Researcher: The target is a thioredoxin-like [2Fe-2S] ferredoxin from Erysipelotrichaceae, possibly a single domain of the protein.

Its sequence is: MITIEICIGSACYVKGSNQAVTILQTLLKDKQWEDKVEIKGSFCMQSCQGGHGLGIKINGRQMLGVGLHNIQEVVEEEVLALLS

The starting design, a 94-residue minibinder, is: SNQNRINIANTVKLKIEMVKEMIEEEDEEKIRRFAEELFEVLEVIFQFVEPDDKEAKRIVEQIIEVLKRDDESPREKLKKALKLLKRLLEVLQN

Predicted complex (target, then binder):
Amino acid sequence: MITIEICIGSACYVKGSNQAVTILQTLLKDKQWEDKVEIKGSFCMQSCQGGHGLGIKINGRQMLGVGLHNIQEVVEEEVLALLS
Amino acid sequence: SNQNRINIANTVKLKIEMVKEMIEEEDEEKIRRFAEELFEVLEVIFQFVEPDDKEAKRIVEQIIEVLKRDDESPREKLKKALKLLKRLLEVLQN
């Protein structure tokens, strides 16, 4: 089971994490990955110290430079690599 | 047709699961910090709920009031918040 952890705290909410959760859930449904990938919320992914995007980890690996514009591609590529 | 309601509902689903896990947490300081973070994000969510969506706004206000109390343990506050979060999800999906 691949785990996508997304920050849904107050700071990330204003950056668009609510829309990001919907994008990720739609991606899992479209790829039929619901039995292989789970989405979990978290608070306080303070590791994005530059303030440059959404807080997101995939199998514990921090993904950098992620925003609404690229989250689908970044997550899809990483999940495909992990499933290979 | 309300994409904003859908987006809020999807994050509420995640918050429900987070609260379920945190209620079982043994470290009371972790529970306290979690309750503070939940309070903060709910204040943001309150401003994103459509002004005419009065039932959703009322429930969010109720959760905020539960989390602000200082006469209950953080764990007990989360148990009450969980019930209200589940009701909020039902309202947002209706």
């Amino acid at each position: 089971m691949i785990t996508i952890e997304i920050c849904i705290g107050s700071a990330c909410y204003v950056k668009g994490s609510n829309q990001a959760v919907t994008i990720l859930q739609t991606l899992l449904k479209d790829k039929q990955w619901e039995d292989k990938v789970e989405i979990k919320g978290s608070f306080c992914m303070q590791s994005c110290q530059g303030g440059h995007g959404l807080g997101i980890k995939i199998n514990g690996r921090q993904m950098l430079g992620v925003g609404l514009h690229n989250i689908q591609e970044v997550v899809e590529e990483e999940v495909l690599a992990l499933l290979s | 047709s309300n994409q904003n309601r859908i987006n809020i509902a999807n994050t509420v689903k995640l918050k429900i699961e987070m609260v379920k896990e945190m209620i079982e947490e043994e470290d009371e300081e972790k529970i306290r910090r979690f309750a503070e973070e939940l309070f903060e994000v709910l204040e943001v969510i309150f401003q994103f709920v459509e002004p005419d969506d009065k039932e959703a706004k009322r429930i969010v206000e109720q959760i905020i009031e539960v989390l602000k109390r200082d006469d209950e343990s953080p764990r007990e506050k989360l148990k009450k918040a969980l019930k209200l979060l589940k009701r909020l999800l039902e309202v947002l999906q209706n």

Where does it sit?

Modeller: Its helix 1 lies across the target's helical residues N18, V21, T22 and Q25, strand residues I39, G41 and S42, and loop residue I8. Its helix 2 covers the target's G9, S10, Y13 and F43. All structures and effects on binding here are computed predictions, not measurements.

Researcher: The starting design is the current lead, then. What does the replacement N10D do to predicted affinity?

Modeller: It reduces it sharply, leaving no reliable placement for the binder. On helix 1, N10 hydrogen-bonds to the target's T22 and Q25. Aspartate has a similar shape but is charged and cannot donate a hydrogen bond, so the amide probably matters.

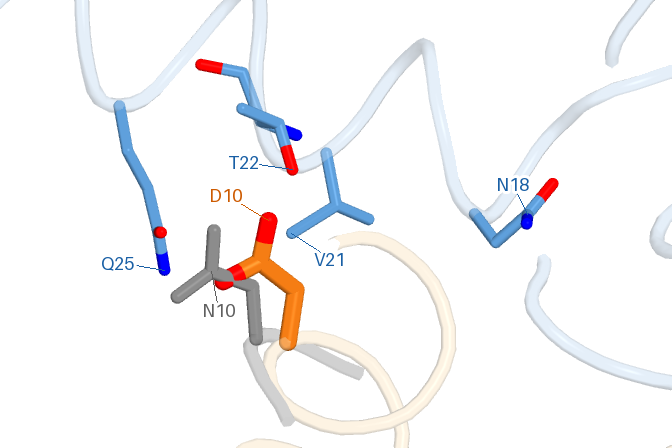
N10D laid onto the earlier pose near target N18, V21, T22 and Q25, with the old side chain gray, the new one orange and target residues blue. Throughout, dashed lines are the polar contacts of just the one model drawn; the discussion ignores those that don't recur across predictions.

Researcher: Does the T11L variant retain less affinity than the current lead?

Modeller: Yes, far less is predicted, and its position is uncertain. T11, on helix 1, rests against the target's N18 and V21. Leucine may be too bulky for that space.

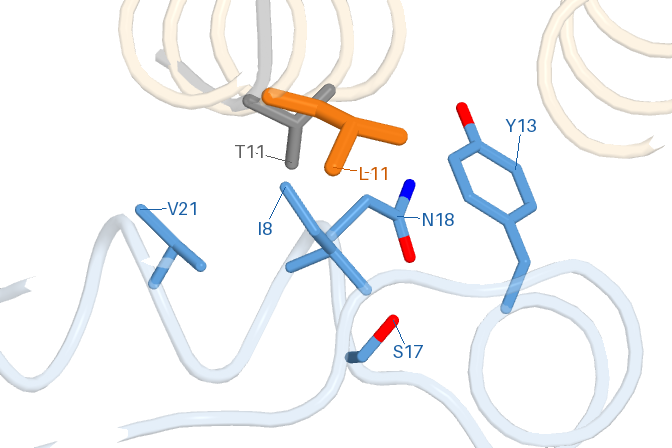
T11L laid onto the earlier pose, near target I8, Y13, N18 and V21.

Researcher: Should I expect E37D to boost binding?

Modeller: No, expect a steep decline. On helix 2, E37 leans against the target's F43. The shorter aspartate keeps that contact, reaches target G9 and hydrogen-bonds to target S10. Further hydrogen bonds appear elsewhere, while binder L38 leaves target F43 and binder T11 shifts from target N18 and V21 to Y13. This mixture does not clearly explain so large a drop.

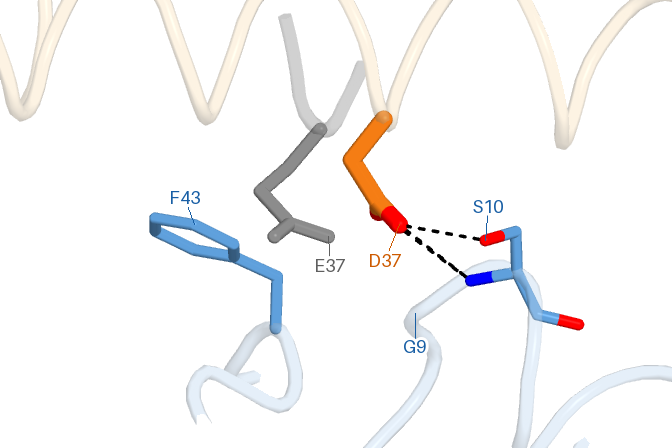
E37D beside target G9, S10 and F43.

Researcher: Does the N7G variant bind more tightly or more loosely than the current lead?

Modeller: More loosely, by prediction. N7, on helix 1, lies against the target's N18 and hydrogen-bonds to its T22. Glycine hardly reaches either, and binder V41 also loses target Y13. Removing the side chain plausibly costs a polar anchor, and glycine tends to loosen helices.

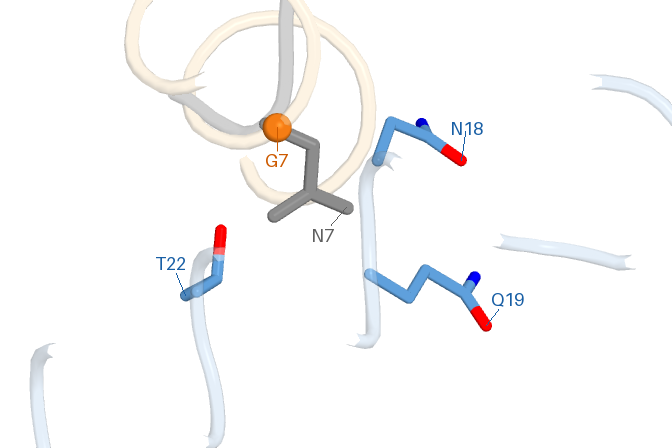
N7G beside target N18, Q19 and T22.

Researcher: What is the net effect of F34L with E37L?

Modeller: A large predicted loss, with no dependable binding arrangement. Both original residues sit on helix 2 against the target's F43. Leucines keep the area greasy but remove an aromatic ring and a charge, and either change could be responsible.

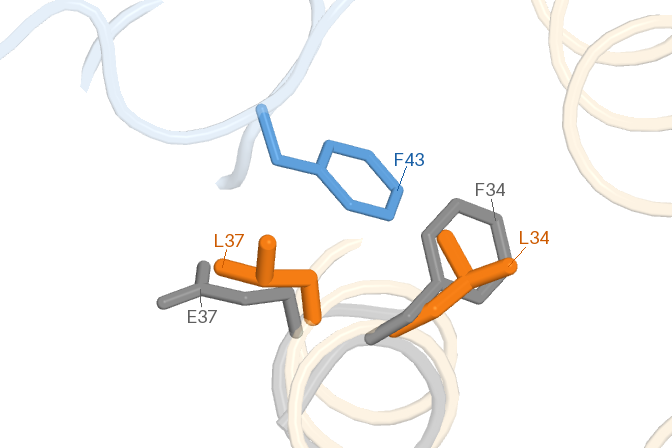
F34L and E37L laid onto the earlier pose, near target F43.

Researcher: What do L14F and F34H together do to affinity?

Modeller: They lower it greatly in the prediction, and the placement becomes unreliable. L14, on helix 1, nestles among the target's I8, V21, I39 and G41, where a rigid ring may not fit. Histidine also puts a more polar ring at the position facing target F43. Their effects cannot be separated.

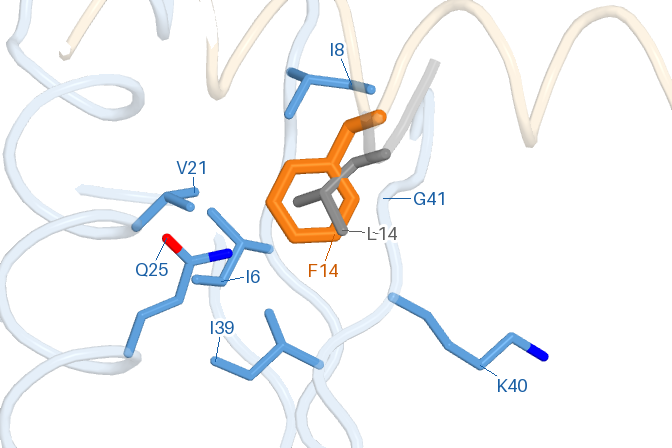
L14F among target I6, I8, V21, I39 and G41.

Researcher: Does the variant with T11M and E21G retain less affinity?

Modeller: Yes, much less is expected, and it has no well-defined position. Both sit on helix 1, where E21 only grazes the target's K40. Methionine might crowd target N18 and V21, as suspected for leucine, but glycine could also weaken the helix.

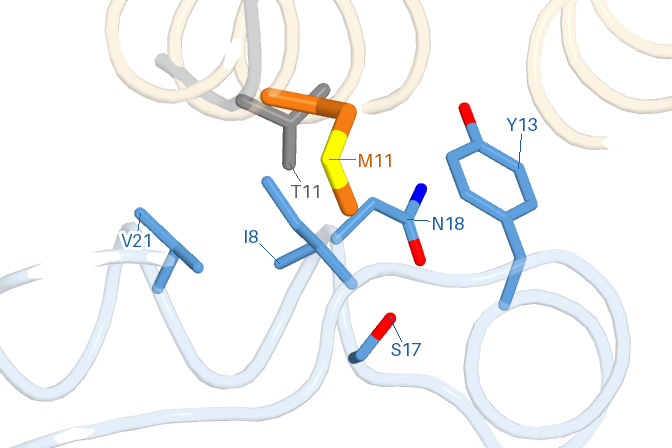
T11M laid onto the earlier pose, near target I8, Y13, N18 and V21.

Researcher: Should I expect a boost from F34W?

Modeller: No, expect a decline. Tryptophan still meets the target's F43 from helix 2, and binder T11 gains contact with target Y13. The contacts leave the loss unexplained, though the larger ring may fit less comfortably.

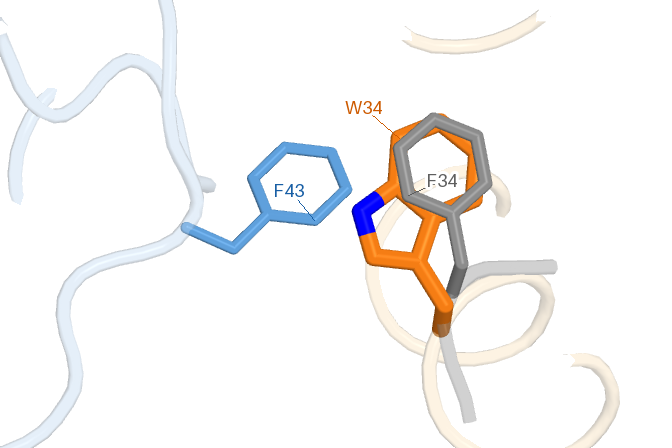
F34W beside target F43.

Researcher: Is binding tighter or looser with L38W?

Modeller: Far looser, as modelled, with no trustworthy placement. L38 is another helix 2 residue touching the target's F43. Tryptophan probably overfills the space around that ring.

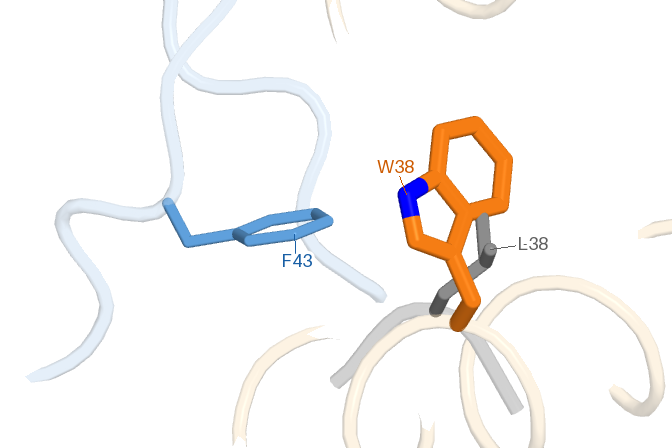
L38W beside target F43.

Researcher: What is the net effect of M18N?

Modeller: A heavy predicted loss, and the binder finds no convincing position. From helix 1, M18 spans the target's I8, G41, S42 and F43. Asparagine is shorter and polar, so it likely cannot cover this largely nonpolar patch.

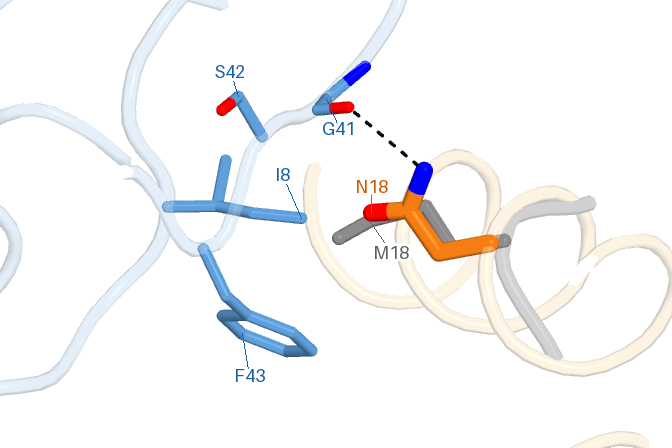
M18N near target I8, G41, S42 and F43.

Researcher: What does pairing I8V with E21T do to affinity?

Modeller: It cuts predicted affinity severely and leaves the placement in doubt. On helix 1, the binder's I8 only brushes target Y13, and its E21 only brushes target K40. Such faint contacts do not explain the result. Both new residues branch close to the backbone, which suits helices poorly, though isoleucine does too.

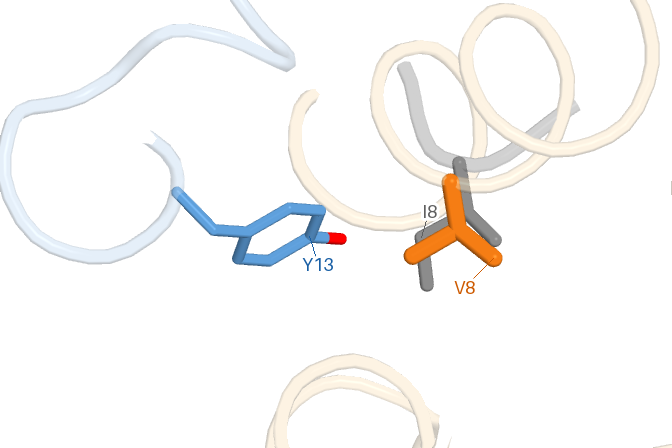
Binder I8V laid onto the earlier pose, near target Y13.

Researcher: Does the variant with T11I and F48W retain less affinity than the current lead?

Modeller: Yes, the prediction is far lower, without a reliable arrangement. Isoleucine enlarges position 11 beside the target's N18 and V21, while tryptophan enlarges the helix 2 ring touching its Y13. Crowding at either is possible.

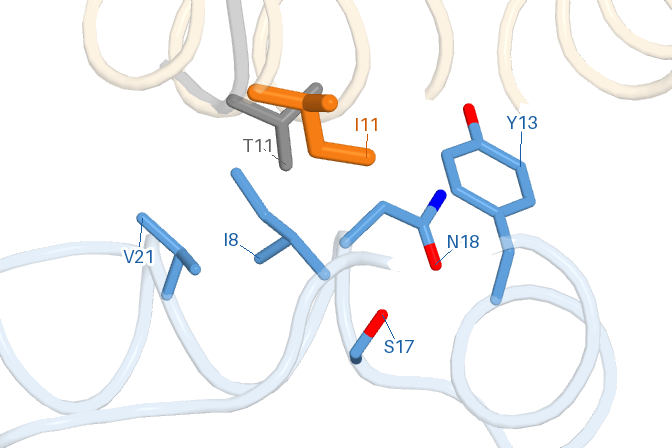
T11I laid onto the earlier pose, near target I8, Y13, N18 and V21.

Researcher: Should I expect E37Y with F48W to boost binding?

Modeller: No, expect a large decline and an uncertain position. Both add bulk to helix 2, at positions facing the target's F43 and Y13 respectively. F48W appears in this variant and the previous one, but never alone, so the blame remains open.

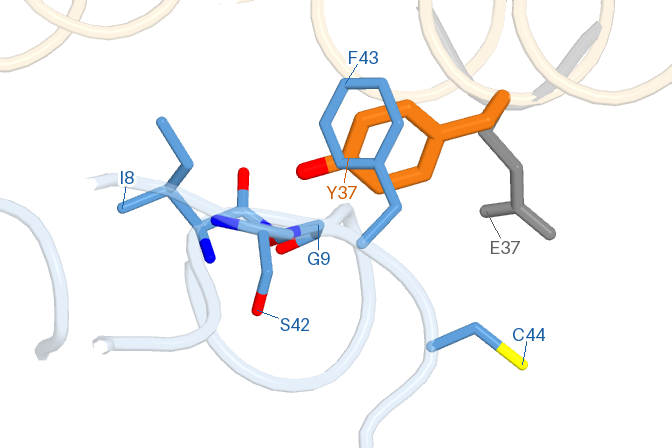
E37Y laid onto the earlier pose, near target G9, S42, F43 and C44.

Researcher: Does the K15L variant bind more tightly or more loosely?

Modeller: More tightly, by prediction, and it becomes the current lead. On helix 1, K15 touches the target's I8. Leucine keeps that contact and adds target F43, so exchanging a charge for a compact hydrophobic group probably completes the nonpolar patch. Binder V44 also gains target V14, while binder T11 moves from target N18 and V21 to Y13.

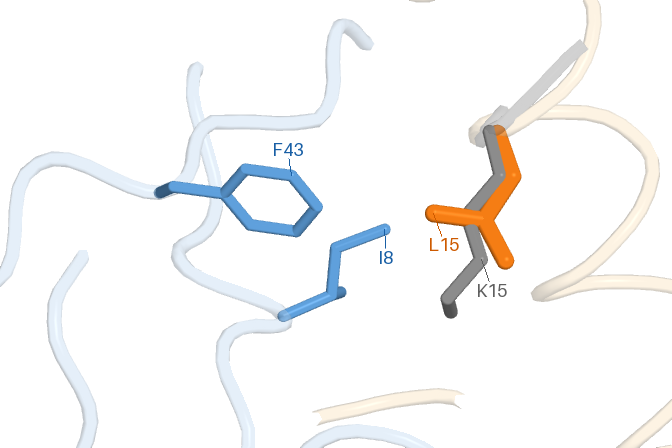
K15L beside target I8 and F43.

Researcher: What is the net effect of adding L38Q and V41M to that lead?

Modeller: A net loss in predicted binding. On helix 2, glutamine still touches the target's F43, but brings a polar group to it. Methionine keeps target Y13 and F43 and trades G9 and S10 for I8. Binder T11 also gains target I8, while L14 and L15 lose it, and binder V44 loses target V14. Methionine may displace useful packing, but neither replacement is isolated.

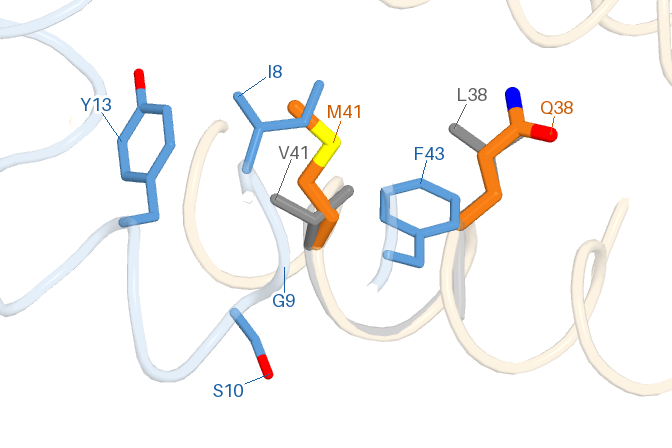
V41M and L38Q near target I8, G9, S10, Y13 and F43.

Researcher: What do M18F and F48L do to affinity?

Modeller: They reduce predicted affinity greatly. Phenylalanine at 18 keeps the target's G41, S42 and F43 but loses its I8, while leucine at 48 still meets its Y13. Binder T11 gains a hydrogen bond to that tyrosine, but binder L14, L38 and V44 lose target I8, F43 and S10 respectively. A stiff ring may disturb packing that flexible methionine allows, though F48L could contribute.

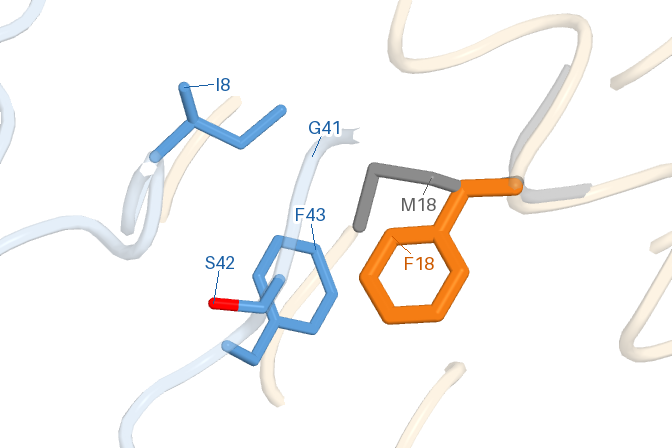
M18F near target I8, G41, S42 and F43.

Researcher: Does the variant with I8N and V41L retain less affinity than the current lead?

Modeller: No, it is predicted to hold more, and both replacements are carried forward. Where the binder's I8 scarcely reached target Y13, asparagine hydrogen-bonds to target Y13 and N18. On helix 2, leucine keeps target Y13 and F43 but gives up G9 and S10. Binder T11 loses target Y13, and binder V44 loses target S10 and V14. The new hydrogen bonds are a plausible cause of the gain, but the credit cannot be divided.

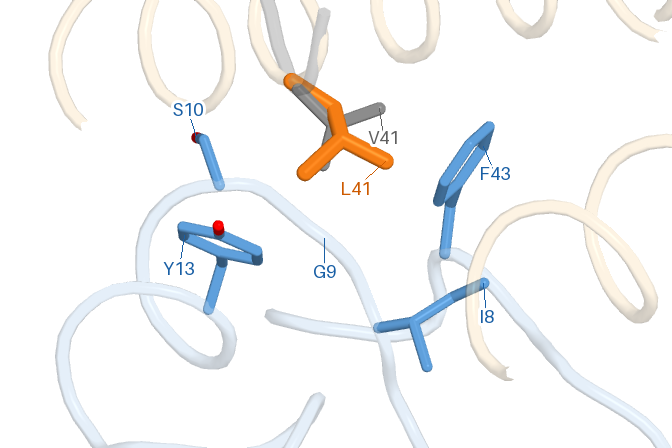
V41L near target I8, G9, S10, Y13 and F43.

Researcher: Should I expect A9G with T11V to boost binding?

Modeller: No, expect about the same, so the current lead stays. On helix 1, position 9 has no lasting target contact as alanine or glycine. T11 touches the target's I8 in this lead, whereas valine touches its N18. Valine is close to threonine in size, which fits the idea that position 11 has little spare room, although the larger residues appeared in a different background.

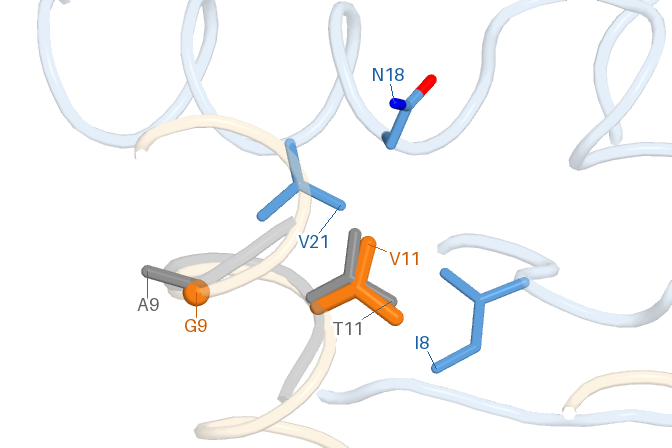
T11V and A9G, with target I8, N18 and V21.

Researcher: Which design comes out best overall?

Modeller: The one carrying I8N, K15L and V41L. It is predicted to bind far better than the start, with a confidently modelled interface.

Its sequence is: SNQNRINNANTVKLLIEMVKEMIEEEDEEKIRRFAEELFELLEVIFQFVEPDDKEAKRIVEQIIEVLKRDDESPREKLKKALKLLKRLLEVLQN

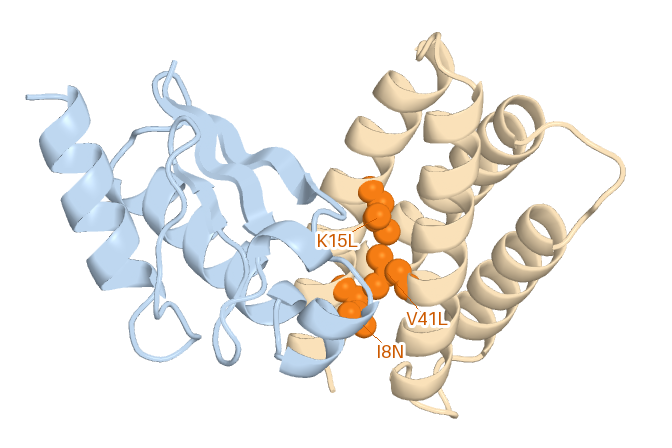
The final complex, with the target pale blue, the binder pale orange and the side chains that differ from the start as orange spheres.

Researcher: What does this target want from a binder?

Modeller: The predictions favor a closely fitted hydrophobic centre with a polar edge. On helix 1, binder L14, L15 and M18 cover the target's I8 and neighbouring strand, with L15 and M18 also reaching its F43. Leucine is preferred to lysine at 15, and methionine to asparagine at 18.

On helix 2, binder F34, E37, L38 and L41 surround target F43, while L41, V44, I45 and F48 gather around target Y13. These positions favor nonpolar side chains, except 37, where glutamate fares best among the variants.

At the edge, the predictions favor neutral amides: binder N7 and N10 for target T22, N10 also for Q25, and binder N8 for target Y13 and N18, although the benefit of N8 is seen only alongside L41. Position 11 appears to need a small residue such as threonine or valine.

The predictions argue against glycine at 7, aspartate at 10 or 37, and tryptophan at 34 or 38. Larger rings at 14, 18 and 48 also look risky, though that evidence comes only from paired replacements.